# Side-chain replacements in a minibinder against an acyl carrier protein

The target is an acyl carrier protein from an unclassified member of the Bacillota. Its binding site is largely helical, with hydrophobic L44, L47, I50, L51 and L66, polar S43, T46 and T63, and charged K36, D42, E54, E67 and K70.

Target sequence: MKSVIRRSVMIERIRLVFSEATHINEDRLTMESRIKEDLLLDSLTTLELILDLEGEFDIQIHTRELEKLKTFGDVVAIIESKTA

The starting binder has 66 residues and meets this site mainly through its first two helices.

Starting sequence: RYSRARILNILQALLAWYKRNGDEEGVEEALQLIEEVVEEIEEDGDEEEKEAAEEILKIVKKLLKK

Structure prediction before any mutation:
Amino acid sequence: MKSVIRRSVMIERIRLVFSEATHINEDRLTMESRIKEDLLLDSLTTLELILDLEGEFDIQIHTRELEKLKTFGDVVAIIESKTA
Amino acid sequence: RYSRARILNILQALLAWYKRNGDEEGVEEALQLIEEVVEEIEEDGDEEEKEAAEEILKIVKKLLKK
């Protein structure tokens, strides 16, 4: 029960940071939303997003993980794997 | 606060991703950002930053020739 609530809170934090960095409404950020094809992020915005996420959660996203990112859900999974 | 070496590593990863997916516009965007950061490092970077910039440019060169 508490872990479900903690995950929900964390996902909303990720959604907020994502929305603020990209200017995309939070309601467009579903687990299946494709970063390039659906959300149409350019290179500078994607860079700023990655840096903002690293700062918010005090993590470092490795190059190999960045190469695998396709969806908002992939972002969530990476951050989950790096936080307690 | 971000290091310029970290920024270059992220941009190189995005470049590789765009190249793999055939996104020519993304490749051009990422390359331009990389060049801007490298120029900044060449102007006022320390030795570690200059070494990082050289290493990233080699990786980028190989990526662009595929």
């Amino acid at each position: 029960m508490k872990s479900v609530i903690r995950r929900s809170v964390m996902i909303e934090r990720i959604r907020l940071v994502f929305s603020e960095a990209t200017h995309i409404n939070e309601d467009r950020l579903t687990m299946e939303s494709r970063i390039k094809e659906d959300l149409l992020l350019d290179s500078l915005t994607t860079l700023e997003l990655i840096l903002d996420l690293e700062g918010e959660f005090d993590i470092q996203i490795h190059t190999r993980e960045l190469e695998k990112l396709k969806t908002f859900g992939d972002v969530v999974a990476i951050i989950e794997s790096k936080t307690a | 606060r971000y290091s310029r070496a970290r920024i270059l590593n992220i941009l190189q990863a995005l470049l590789a991703w765009y190249k793999r997916n055939g996104d020519e516009e993304g490749v051009e965007e990422a390359l331009q950002l990389i060049e801007e950061v490298v120029e900044e490092i060449e102007e006022d970077g320390d030795e570690e930053e200059k070494e990082a910039a050289e290493e990233i440019l080699k990786i980028v060169k190989k990526l662009l020739k595929k």

All structures and effects described here are computed, and none has been measured in a laboratory. Each candidate is made from the best design so far and compared with it. Replacements always refer to the binder.

## 1. Y2R, R6K and N9P

Binder loop residue Y2 rests against target L51. In helix 1, R6 forms a salt bridge with target E54 and a hydrogen bond to the I61 backbone, while N9 grazes T63.

Predicted affinity falls sharply, and the candidate cannot be placed reliably. Proline may disrupt the helix, and lysine may not reproduce arginine's bonds, but these effects cannot be separated.

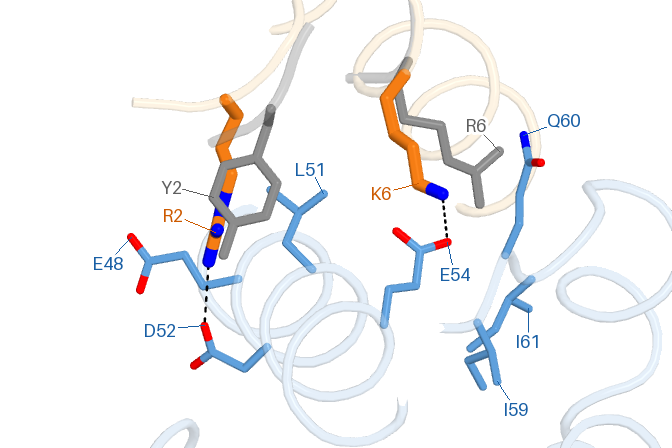
R6K and Y2R near target L51, E54 and I61, with old side chains gray, new ones orange and target residues blue. In every panel, a dashed line is a polar contact in that particular model; the text follows the consensus of the predictions, so the two can differ.

## 2. E29Q and A30S

In helix 2, binder E29 hydrogen-bonds to target S43, including its backbone, and A30 only brushes that serine.

The pair is predicted to be harmless but brings no gain, so the starting design stays. Q29 keeps the glutamate's bonds, suggesting that they need no charge. S30 and the backbone of binder G26 add hydrogen bonds to S43, and binder Y18 gains contact with it, all without apparent benefit.

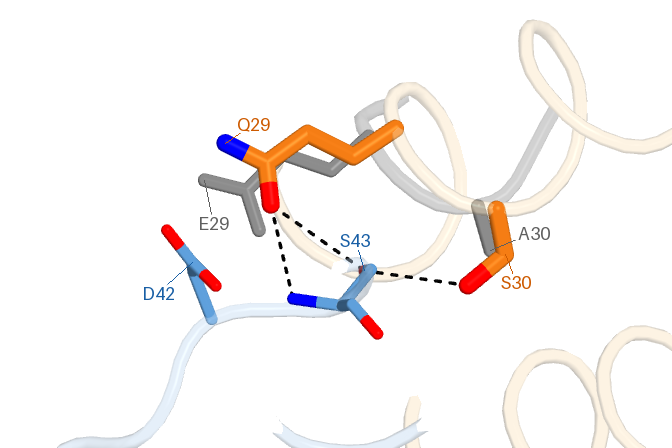
E29Q and A30S beside target D42 and S43.

## 3. I10L, L11F and E29Y

Binder I10 sits among target L47, I50, L51 and L66, and L11 also touches L47. E29 supplies hydrogen bonds to target S43.

By the model, this candidate is much less likely to bind, and its placement is uncertain. Reshaping neighboring hydrophobic residues may spoil the fit around L47, or tyrosine may be too bulky beside S43.

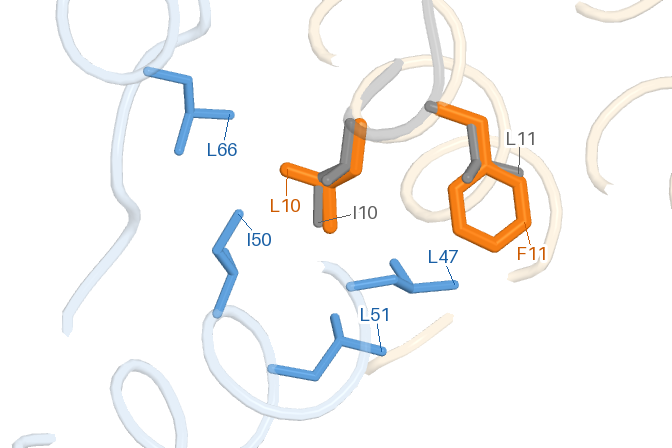
I10L and L11F overlaid on the earlier design's pose, near target L47, I50, L51 and L66.

## 4. Y2I, I10L and D23E

Binder Y2 and I10 both touch target L51, with I10 covering more of the hydrophobic patch. Loop residue D23 forms a salt bridge with target K36.

The modelled interface deteriorates, leaving no dependable arrangement to inspect. Each replacement broadly preserves hydrophobicity or charge, so altered shape or reach is a plausible cause.

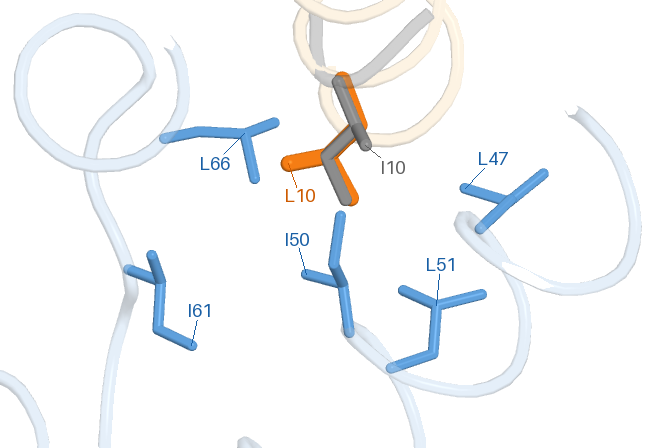
I10L among target L47, I50, L51, I61 and L66.

## 5. L14F and G26L

Binder L14, in helix 1, lies against target T46. G26, in helix 2, makes only glancing contact with target S43.

Together the replacements are predicted to be very harmful, and the model finds no convincing complex. Both add bulk, but there are no contacts to explain the result, and neither can be judged individually.

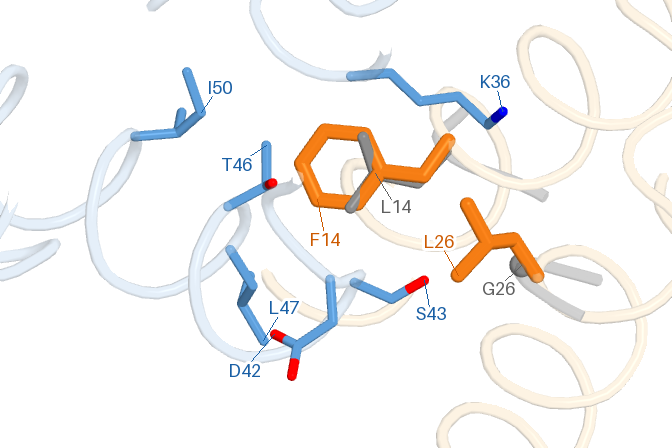
L14F and G26L near target K36, D42, S43, T46 and L47.

## 6. A13Y, Y18L and E29R

Binder A13 fits against target T63 and L66. Y18 touches target K36 and, like E29, hydrogen-bonds to S43.

Predicted affinity drops steeply, with the binder's position unresolved. Tyrosine may overfill the space occupied by alanine. Leucine also removes a hydroxyl near S43, while arginine changes the length and charge of another partner of that serine.

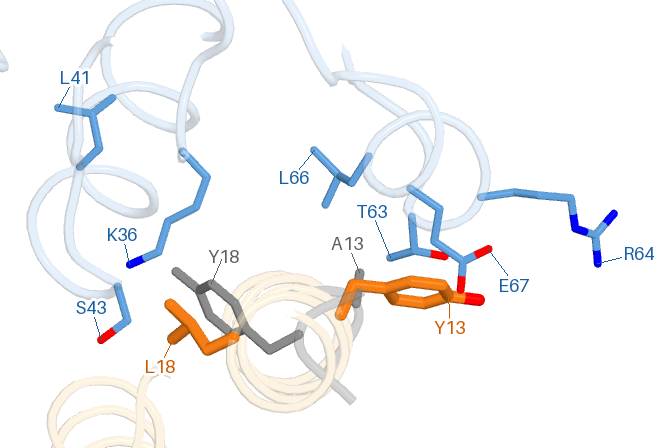
A13Y and Y18L near target K36, S43, T63 and L66.

## 7. R6A, E29D and L33Y

Binder R6 holds target E54 and the I61 backbone. On helix 2, E29 bonds to target S43, and L33 covers S43 and L44.

The candidate is far less likely to bind, by the model, which cannot settle on a placement. Alanine cannot make arginine's side-chain bonds, aspartate may fall short of S43, and tyrosine may crowd L44. The starting design is still the best design so far.

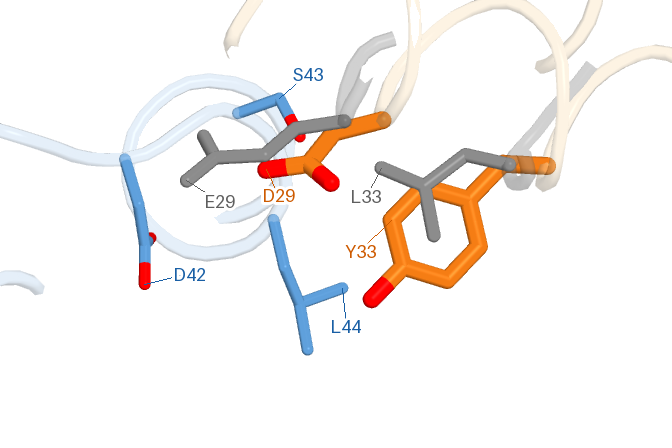
L33Y and E29D beside target D42, S43 and L44.

## 8. G26L, E29Q and A30S

All three binder positions face target S43 from helix 2. G26 and A30 touch it lightly, and E29 hydrogen-bonds to it.

The modelled interface improves, and this becomes the best design so far. L26 lies against target K36 and D42, with its backbone bonding to S43. Q29 hydrogen-bonds to D42 and S43, and S30 to S43. Binder W17 loses contact with target K36 and the L69 backbone, and Y18 trades its S43 hydrogen bond for close packing.

Candidate 2 differs only in lacking G26L, so leucine accounts for the gain in this setting, probably by filling space that glycine leaves empty. Its presence in candidate 5 shows that the benefit is not guaranteed in other combinations.

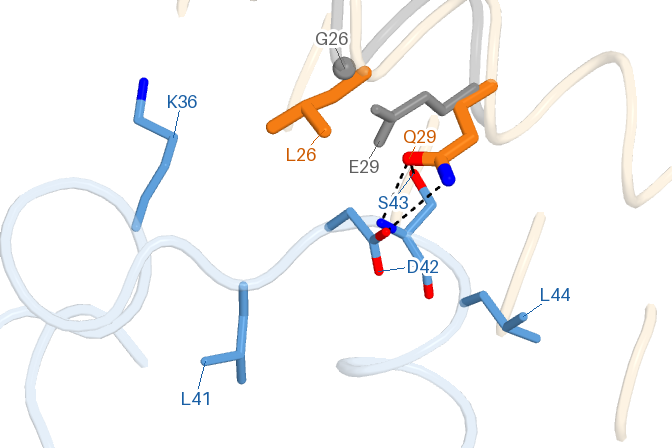
E29Q and G26L near target K36, D42 and S43.

## 9. Y2P, L14F and W17I

Binder Y2 now touches target L51 and hydrogen-bonds to the backbones of L51 and G55. Along helix 1, L14 meets target T46, and W17 lies against E67 and K70.

Predicted affinity rises, and all three replacements are carried forward. P2 keeps the L51 contact without the hydrogen bonds, F14 reaches both T46 and L47, and I17 meets L66 and E67. Binder I7 gains target L51, although I10 loses I50, Y18 loses packing with S43, and Q29 with D42.

L14F and G26L now coexist, unlike the outcome in candidate 5. The smaller residue at 17 may make room for phenylalanine, but the backgrounds also differ at 2, 29 and 30.

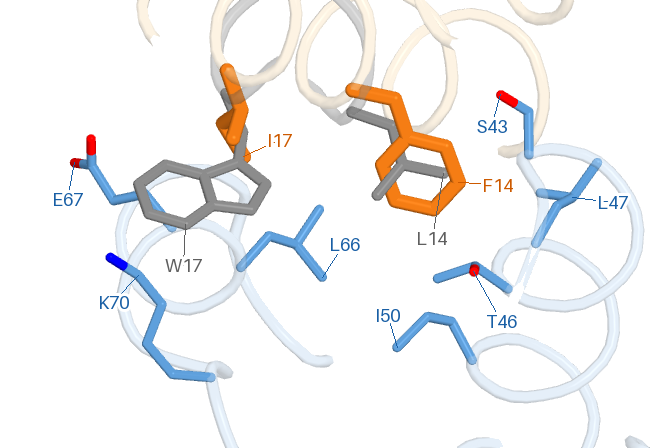
L14F and W17I near target T46, L47, L66, E67 and K70.

## 10. R6N, N9H and I10E

In helix 1, binder R6 retains its bonds to target E54 and I61, N9 skims T63, and I10 contacts L47 and L51.

The modelled interface deteriorates severely, and no trustworthy placement emerges. Glutamate would put a charge against hydrophobic leucines, where shedding water is costly, and asparagine cannot form the salt bridge. Either could contribute.

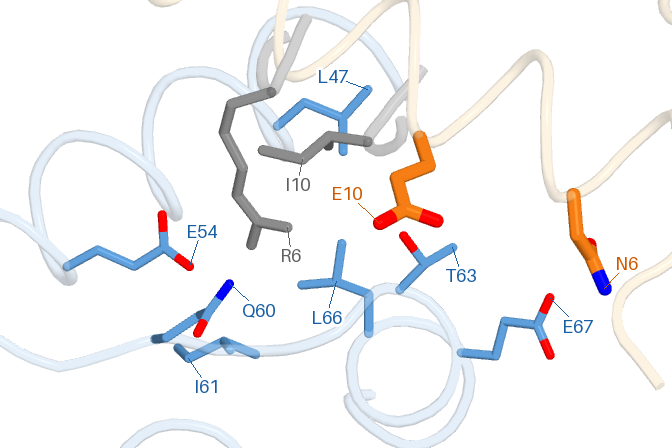
I10E and R6N near target L47, E54 and I61.

## 11. P2K, R20Q and L26F

Binder P2 touches target L51, and R20, in helix 1, forms a salt bridge with E67. L26 rests on target K36 and D42.

By the model, binding becomes much less likely. K2 keeps L51 and gains a salt bridge with target D52, and F26 adds target L41, but Q20 has no lasting contact. Losing the E67 bridge may outweigh these additions, or the new side chains may fit poorly despite their contacts.

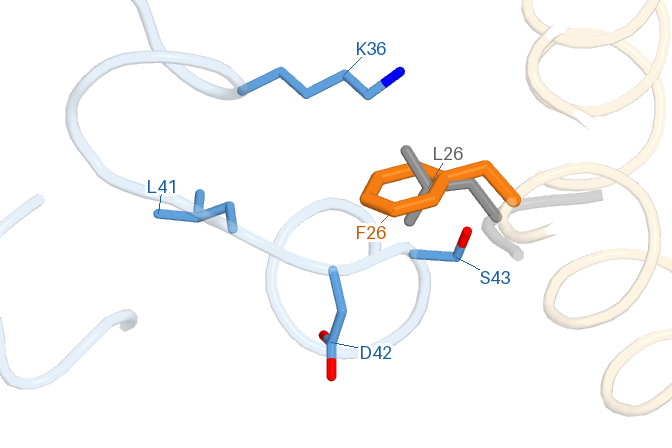
L26F beside target K36, L41, D42 and S43.

## 12. R6K, F14Y and R20Y

Binder R6 and R20 form salt bridges with target E54 and E67, respectively. Between them, F14 covers target T46 and L47.

This combination is predicted to be strongly harmful, and the binder's location becomes uncertain. Changing both arginines may weaken the charge pairing along helix 1, while Y14 could bury a hydroxyl without a partner.

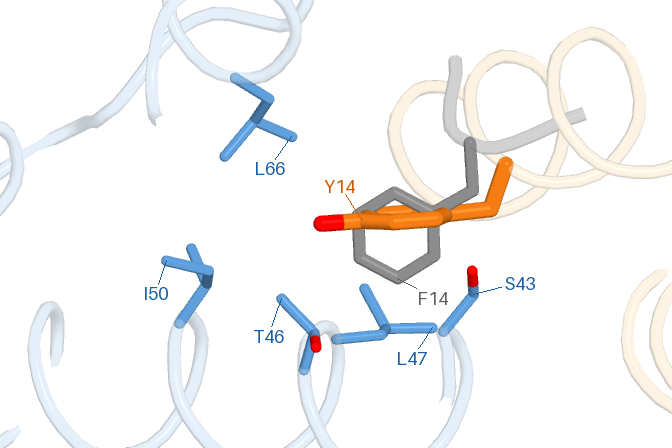
F14Y near target T46, L47 and I50.

## 13. N21E and E25A

Neither binder N21, in helix 1, nor E25, in helix 2, makes persistent contact with the target.

The pair is predicted to be helpful and enters the best design so far. E21 forms salt bridges with target K36 and K70, while A25 stays out of contact. Binder Q29 also regains close contact with target D42 and S43, including a hydrogen bond to D42. An acid between the lysines is the likeliest explanation, though alanine could help by favoring the helix.

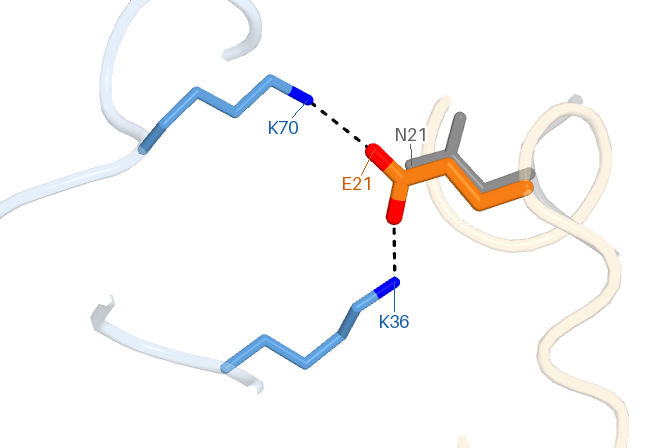
N21E with target K36 and K70.

## 14. I7Q, R20K and Q32G

Binder I7, in helix 1, touches target L47 and L51, and R20 pairs with E67. Q32, in helix 2, has no regular partner on the target.

Predicted affinity falls a long way. The binder shifts, and none of the new residues holds a contact. Glutamine probably suits the leucine patch poorly, but lysine also fails to preserve the salt bridge, and glycine may loosen helix 2.

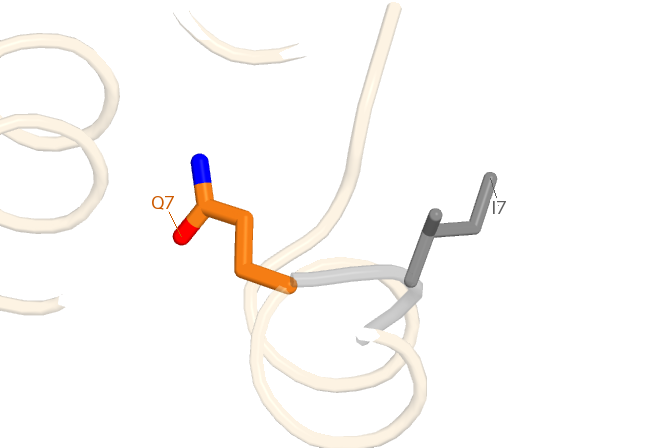
I7Q with the old binder overlaid on the new pose and no target residue close enough to draw.

## 15. E35D and K50H

Binder E35, in helix 2, and K50, in helix 3, both lack sustained contact with the target.

The modelled interface deteriorates. Neither new residue engages the target, though binder F14 exchanges target L47 for I50, and Q29 gains a hydrogen bond to S43. These contacts do not clearly explain the loss. The lower helix propensities of aspartate and histidine may play a part.

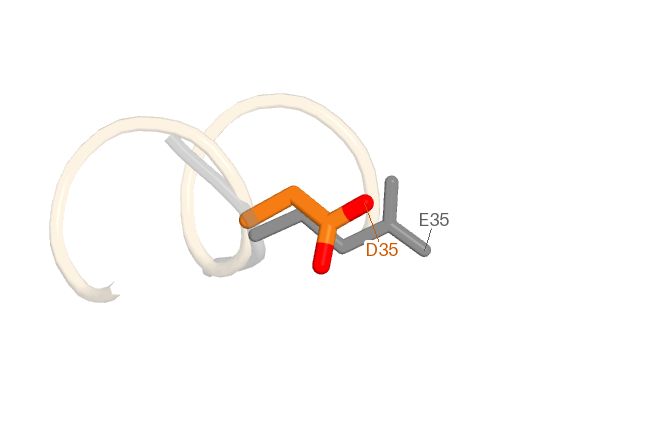
E35D, with no target residue near enough to draw.

## 16. I7Q and E24D

Binder I7 lies against target L47 and L51, whereas E24, in helix 2, makes no consistent contact.

The model rates this candidate far less likely to bind and cannot position it with confidence. Both candidates containing I7Q fare badly, suggesting a need for hydrophobic cover here, although an effect of aspartate on helix 2 remains possible.

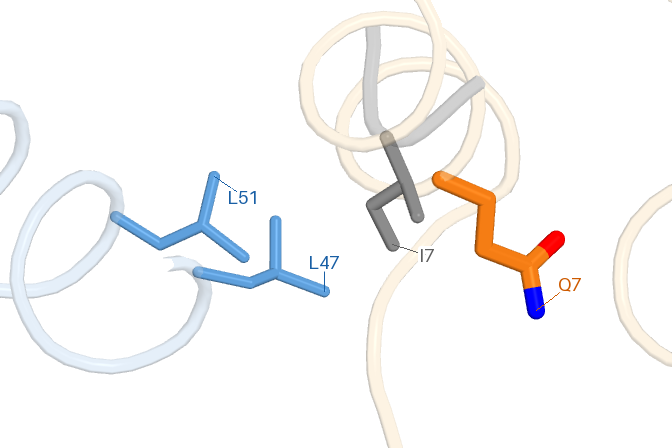
I7Q overlaid on the earlier design's pose, beside target L47 and L51.

## 17. I10L, L26R and L33I

Binder I10 now contacts target L47. In helix 2, L26 meets target K36 and D42, and L33 meets S43 and L44.

Predicted affinity falls. L10 extends to target I50 and L51, but binder I7 loses L47, and I33 keeps its predecessor's partners. R26 hydrogen-bonds to the target L41 backbone and, through its own backbone, to S43, yet brings positive charge close to K36. That repulsion may contribute, as may I10L, which appears only in candidates that score worse.

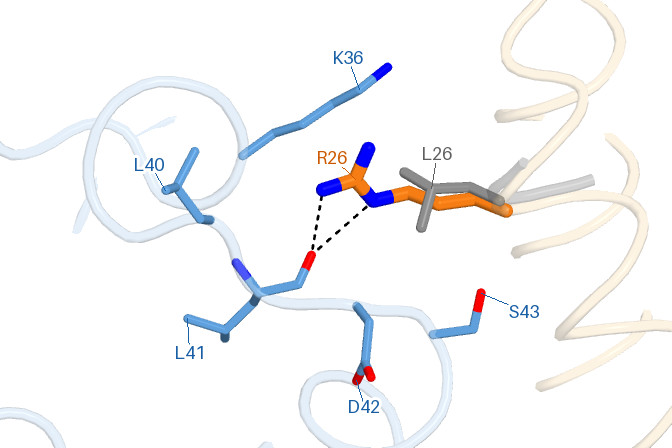
L26R near target K36, L41, D42 and S43.

## What this target wants from a binder

Candidate 13 is the best overall, with a confidently modelled interface and a large predicted improvement over the start. It carries Y2P, L14F, W17I, N21E, E25A, G26L, E29Q and A30S.

Final sequence: RPSRARILNILQAFLAIYKREGDEALVEQSLQLIEEVVEEIEEDGDEEEKEAAEEILKIVKKLLKK

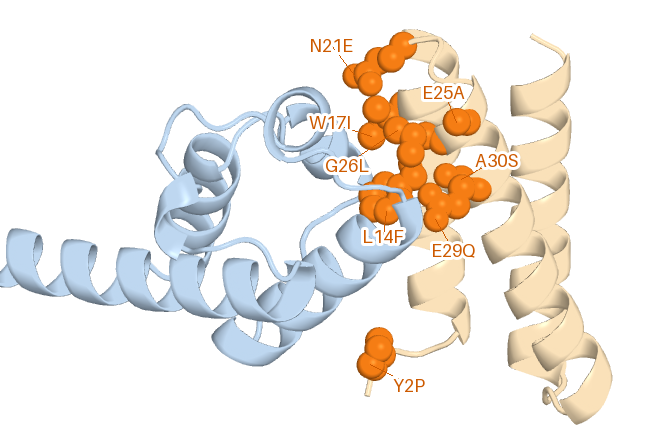
The final complex, with the target pale blue, the binder pale orange and side chains that differ from the start as orange spheres.

The predictions favor a hydrophobic face on helix 1. Binder I7, I10, L11 and F14 surround target L47, while P2 and I7 cover L51, small A13 meets T63, and I17 reaches L66. Complementary charges border this face: binder R6 pairs with target E54, R20 with E67, E21 with K36 and K70, and D23 with K36.

On helix 2, the model favors leucine at 26, against target K36 and D42, the only replacement whose benefit is isolated. Binder Q29 and S30 provide neutral hydrogen-bonding groups at target S43, where Y18 and L33 also make contact.

Since replacements are tested in groups, the cautions are tentative. The predictions disfavor polar residues at binder positions 7 and 10, loss of arginine at 6 or 20, positive charge at 26, and tyrosine, arginine or aspartate at 29. They also favor keeping the helices well formed away from the interface, and judging bulky replacements together with their neighbors.